The target is human putative apolipoprotein(a)-like protein 2: GPSVQECYHSNGQSYRGTYFTTVTGRTCQAWSSMTPHQHSRTPEKYPNDGLISNYCRNPDCSAGPWCYTTDPNVRWEYCNLTRCSDDEGTVFVPLTVIPVPSLEDSFIQVA

The starting binder is a nanobody: QVQLVETGGGLVQPGGSLRLSCTASGFTVSLYSMNWVRQAPGKGLEWLSRISAFNGRTKYADSVKGRFTISRDNAKNTLYLQMNSLQPDDTAVYFCARNLDPGGGDGFDFDSWGQGTQVTVSS

Predicted structure:
Amino acid sequence: GPSVQECYHSNGQSYRGTYFTTVTGRTCQAWSSMTPHQHSRTPEKYPNDGLISNYCRNPDCSAGPWCYTTDPNVRWEYCNLTRCSDDEGTVFVPLTVIPVPSLEDSFIQVA
Amino acid sequence: QVQLVETGGGLVQPGGSLRLSCTASGFTVSLYSMNWVRQAPGKGLEWLSRISAFNGRTKYADSVKGRFTISRDNAKNTLYLQMNSLQPDDTAVYFCARNLDPGGGDGFDFDSWGQGTQVTVSS
Repeated sequence: GPSVQECYHSNGQSYRGTYFTTVTGRTCQAWSSMTPHQHSRTPEKYPNDGLISNYCRNPDCSAGPWCYTTDPNVRWEYCNLTRCSDDEGTVFVPLTVIPVPSLEDSFIQVA
Repeated sequence: QVQLVETGGGLVQPGGSLRLSCTASGFTVSLYSMNWVRQAPGKGLEWLSRISAFNGRTKYADSVKGRFTISRDNAKNTLYLQMNSLQPDDTAVYFCARNLDPGGGDGFDFDSWGQGTQVTVSS
């Protein structure tokens, strides 16, 4: 299977890698597909979130990269990725960007 | 088994305050967008508020903005609705509801909710 050495920064909202496997080893459903799971996290609705192919993404500020799974009995899971070691939770937000206090909360859990 | 249990309802005078609680089991509330909705007598469901998975960003319906505050306690796996400046039109059964998908939530696709708790605002 794919290597688990790839990592993400912060809560993974900017992650644009090609990993596509969940924490339980399930393969991700493509974001443009409605099978097996119908959903609203489509590339058309979220055009700036990198919803390409079946790659793990975080289009809506969840705890980390995730995906719908190809298992019809398991709708979605977090992906088997870890935070990069240089991501110890300090991010300067430009004054023109609304601070997201919960991003700081999300970084505290894993090295 | 996913379960949501609402508590904290009761009778309150106009202008009063109440805090509702929603205790979750079978899942972790911080991994889902969570909502409060209500149903007044003889009416349909009205969405009130949402708190996003993980980052805790909140949204409110115009009818309750400034008066109601949604929050959660992840250690207790519990969602709250603080209701201030209550009016007779706030009389309803209040439900907490879980969004189907993670993140900040979009739309009103709920896959779980509880039995509700009655709030009555009357003098």

Numbering is sequential along each chain. The target site combines aromatic strand residues (W66, Y68, W76, Y78) with loops carrying R41, R75 and the stretch from D60 to A63. Binder CDR1 rests against the aromatics, CDR2 touches target A63, and CDR3 meets both rings and charges. All structures and outcomes here are computed, with each verdict drawn from scoring a predicted interface rather than from measurement.

Q: Binder F108, in CDR3, has no stable contact with the target. What does F108->L do?

A: It is predicted to stabilize the complex, and this mutant becomes the running best. L108 makes no lasting contact either, but the pose shifts and binder L100 gains a backbone hydrogen bond to target W76. The benefit is probably indirect, through how CDR3 settles.

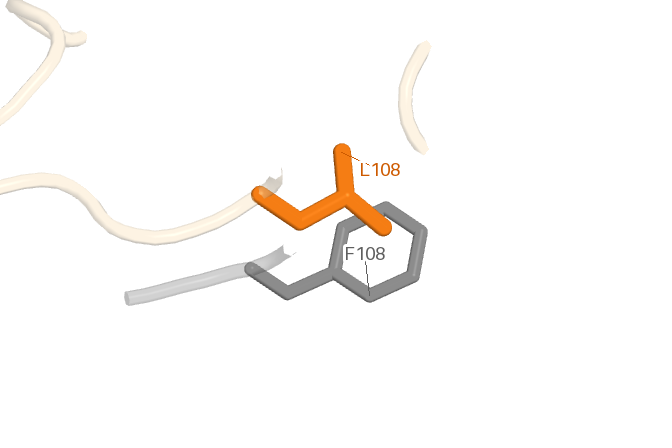
Binder F108->L, with the old side chain gray and the new one orange; target residues, blue in close-ups, are too distant to appear here. Each close-up shows one of several predicted models, with close polar atoms joined by dashes; the description keeps to bonds found in a majority of the models.

Q: Binder V29 and S30 (CDR1) and S52 (CDR2) lack regular target contacts, while G105 (CDR3) makes a backbone hydrogen bond to target D60. How do V29->I, S30->R, S52->R and G105->T fare together?

A: They come out far behind the running best in the prediction. No reliable pose emerges, so contacts cannot show which edit is responsible.

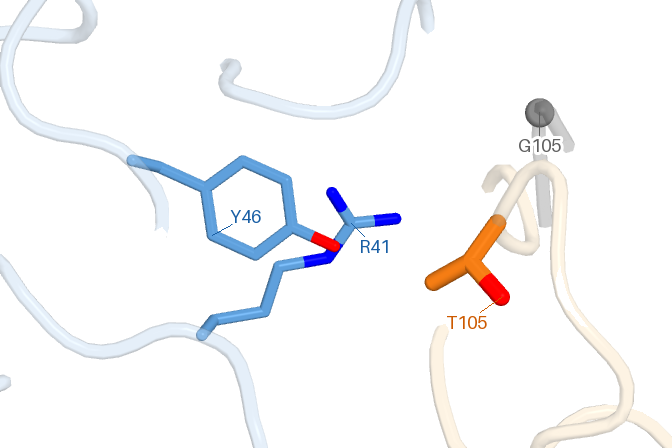
Binder G105->T with target R41 and Y46, the old binder overlaid on the new pose.

Q: What about just S52->R and G105->T, replacing the uninvolved serine and the glycine that bonds to target D60?

A: This mutant is inferior by the score. Binder R52 hydrogen-bonds to the backbone of target D60, while T105 only grazes target S40, I98 and P99. The shifted pose brings the framework against target V100 and L103, but binder L31 stops packing against target Y78 and binder P102 loses its backbone bond to target R41. Those losses may outweigh the gains.

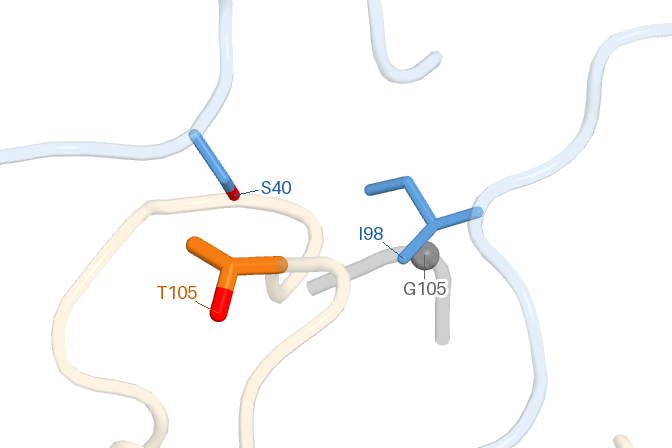
Binder G105->T with target S40 and I98.

Q: Binder L31 lies against target Y78 and shares a backbone hydrogen bond with it. In CDR3, D101 bonds to target Y68 and R75, P102 contacts target R41, W66 and W76, and G103 brushes the target loops. What follows from L31->F, D101->Q, P102->G and G103->R?

A: The set is predicted to destabilize the complex greatly, and its pose is uncertain. Removing a salt-bridging charge and a rigid proline could both be costly, though neither edit is isolated.

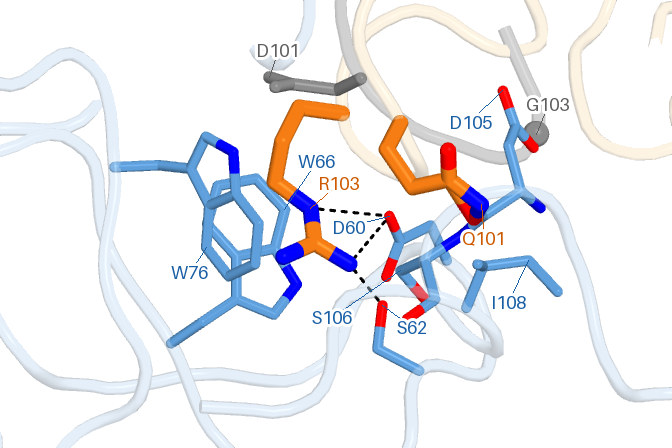
Binder D101->Q and G103->R, with target residues including D60, W66 and W76.

Q: Binder R57 (CDR2) has no consistent partner, P102 sits against target W66 and W76, and G104 makes a backbone bond to target D60. Where do R57->T, P102->V, G103->F and G104->N leave the design?

A: It comes out far behind in the prediction, without a dependable pose. Proline and glycine favor unusual backbone shapes, so replacing three in a row may distort this part of CDR3.

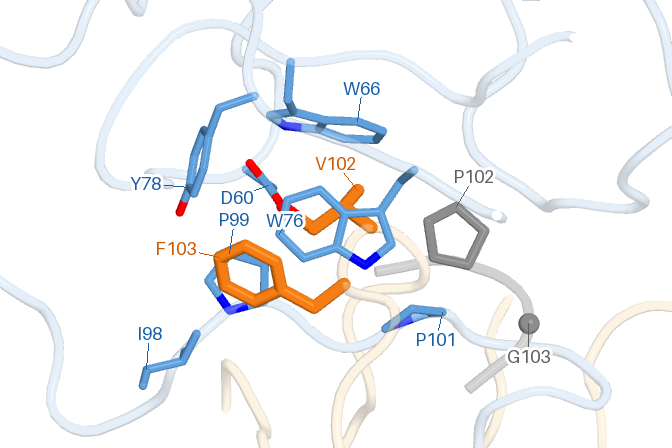
Binder P102->V and G103->F, with target residues including D60, W66, W76 and Y78.

Q: In binder CDR2, F54 touches target N11 and A63, N55 skims target Q109 and V110, and R57 has no fixed partner. Binder D101 forms a salt bridge with target R75. How do F54->L, N55->R, R57->T and D101->E perform?

A: By the score, the mutant is far inferior, and it cannot be placed with confidence. Glutamate keeps the charge but may be too long to engage target Y68 and R75 together. The CDR2 edits could equally be responsible.

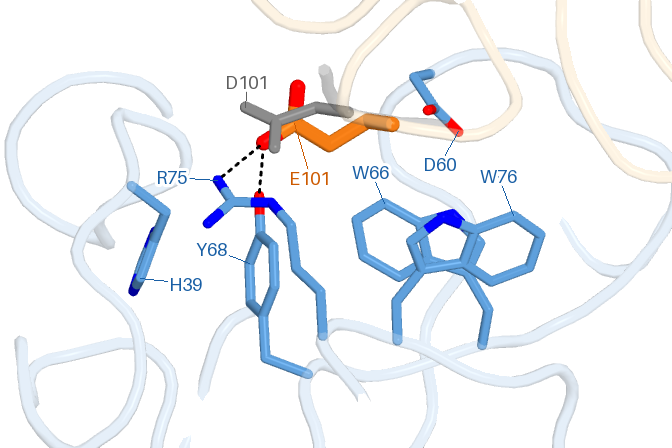
Binder D101->E, with target residues including W66, Y68, R75 and W76.

Q: Given binder N55's faint contact with target Q109 and V110, what does N55->I do alone?

A: It is predicted to destabilize the complex. I55 nestles against target C61 and V97, and nearby binder residues gain contacts with target V97, E104 and D105. However, binder G105 loses its bond to target D60. The hydrophobic side chain may draw CDR2 toward the target's tail at some cost to the main site.

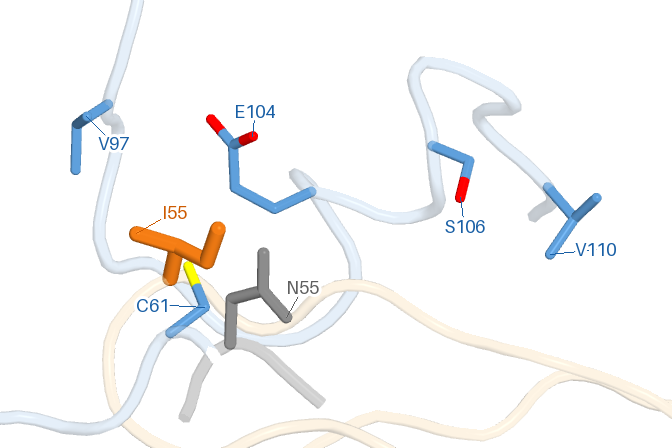
Binder N55->I, with target residues including C61, V97 and E104.

Q: Binder Y32 (CDR1) leans on target W76, and binder D101 pairs with target Y68 and R75. What is the effect of Y32->W with D101->Q?

A: The pair comes out far behind in the prediction, with no trustworthy pose. Glutamine cannot keep the salt bridge, and tryptophan may crowd target W76; either could explain the result.

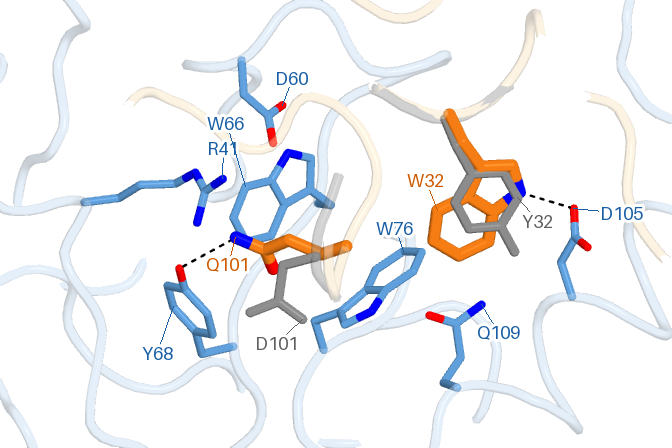
Binder D101->Q and Y32->W, with target residues including W66, Y68 and W76.

Q: Binder L100 rests on target R75 and bonds to target W76, while binder P102 meets both tryptophans of the site. What happens with L100->E and P102->V?

A: The mutant is inferior by the score. It adopts a different pose, where E100 packs against and hydrogen-bonds to target Y46, and V102 makes a backbone bond to target R75. The original nonpolar pair probably fits this surface better.

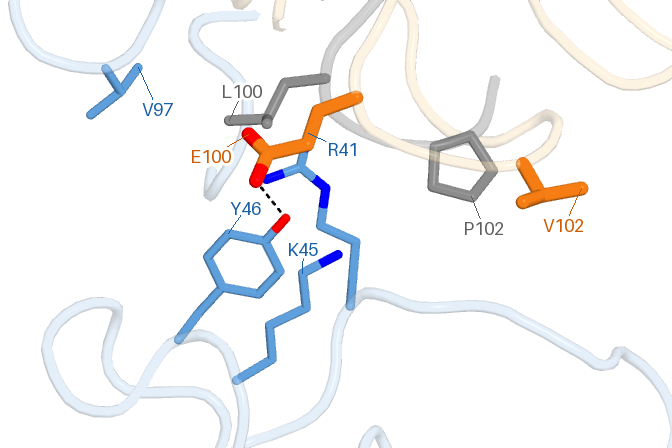
Binder L100->E and P102->V with target R41, K45, Y46 and V97.

Q: Binder L31 contacts target Y78, and binder G105 bonds to target D60. How does the design respond to L31->Y and G105->Y?

A: These edits are predicted to destabilize the complex severely. No pose is convincing, so crowding by either new ring is only a possible cause.

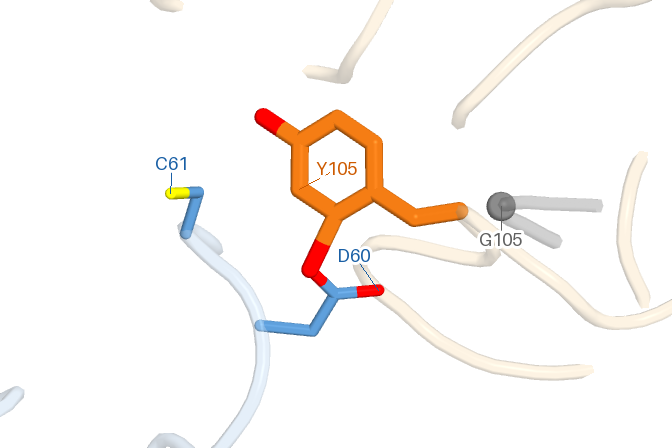
Binder G105->Y with target D60 and C61.

Q: Suppose L31->Y, at the contact with target Y78, comes instead with N55->V, at the light contact with target Q109 and V110. What then?

A: This mutant is far inferior by the score and has no reliable pose. Both mutants carrying L31->Y fare badly, as does the one with L31->F, suggesting that a ring fits poorly here, although none tests it alone.

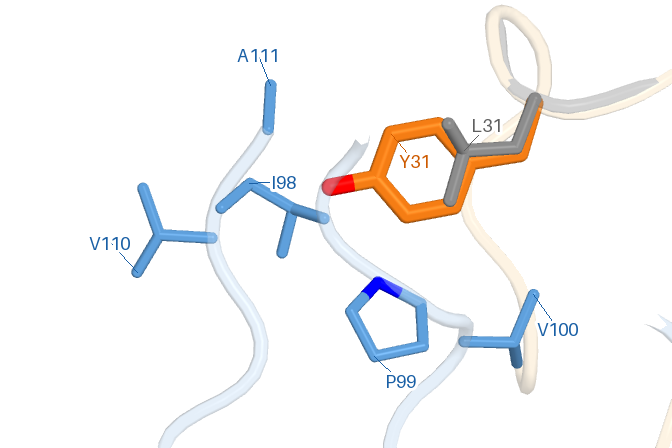
Binder L31->Y, with target residues including I98, P99 and V100.

Q: Binder R57 holds no persistent target contact. What does R57->H change?

A: The mutant comes out about level in the prediction and is not kept. H57 also lacks a partner. As the pose shifts, binder D101 gains a salt bridge with target R41 and binder P102 reaches target S62, perhaps offsetting the bond lost between binder G105 and target D60.

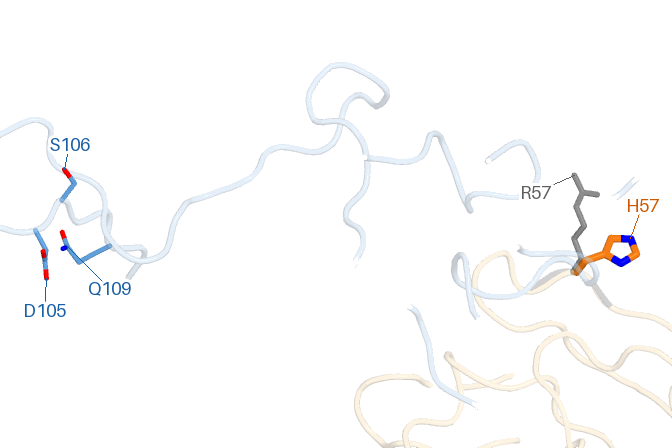
Binder R57->H with target D105, S106 and Q109.

Q: Binder S33 (CDR1), S52 and R57 lack stable contacts, while G105 bonds to target D60. How do S33->A, S52->R, R57->H and G105->T do together?

A: They come out ahead in the prediction, and all four join F108->L in the running best. R52 lies against target C61, T105 grazes target S40 and R41, and A33 and H57 have no regular partners. Binder A53, F54 and P102 gain packing with target A63, C61 and S62 respectively, though P102 loses its bond to target R41.

A closer fit along that loop may explain the gain. Since S52->R with G105->T is unfavorable and R57->H alone is neutral, either S33->A or the combination seems to matter.

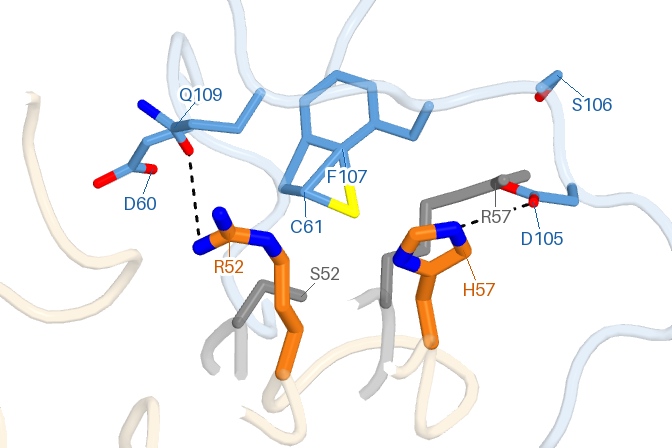
Binder R57->H and S52->R, with target residues including D60 and C61.

Q: Binder Y32 still leans on target W76, and binder N55 now has no consistent contact. What comes of Y32->H with N55->G?

A: The mutant is superior by the score, and both edits are kept. The pose shifts, with H32 retaining the W76 contact and G55 holding none. A smaller ring or a more flexible CDR2 might help, but the contacts do not explain the gain.

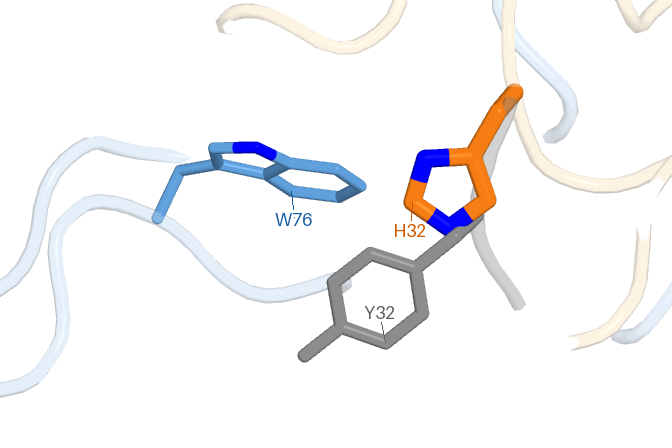
Binder Y32->H with target W76.

The overall best carries Y32->H, S33->A, S52->R, N55->G, R57->H, G105->T and F108->L. It comes out far ahead of the start in the prediction, with a moderately confident interface.

Its sequence is: QVQLVETGGGLVQPGGSLRLSCTASGFTVSLHAMNWVRQAPGKGLEWLSRIRAFGGHTKYADSVKGRFTISRDNAKNTLYLQMNSLQPDDTAVYFCARNLDPGGTDGLDFDSWGQGTQVTVSS

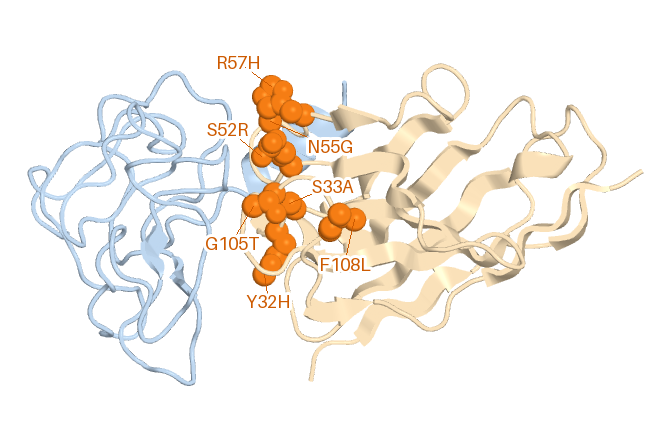
The final complex, with the target pale blue, the binder pale orange and the changed side chains as orange spheres.

Against this target, the predictions favor compact side chains on the aromatic strands: binder L31 on target Y78, a modest ring such as H32 on target W76, and P102 against target W66 and W76. Beside them, they favor nonpolar L100 along target R75 and the short acid D101 linking target Y68 and R75. The target loop from D60 to A63 is held by binder R52, small A53 and aromatic F54, while flexible G103 and G104 supply backbone bonds to target D60, S62 and R41.

The predictions disfavor isoleucine at binder position 55, despite its added contacts with the target's tail. On the weaker evidence of combined edits, they also favor avoiding rings at binder position 31, tryptophan at 32, an acid at 100, replacement of D101, and disruption of the proline and glycines at 102 to 104.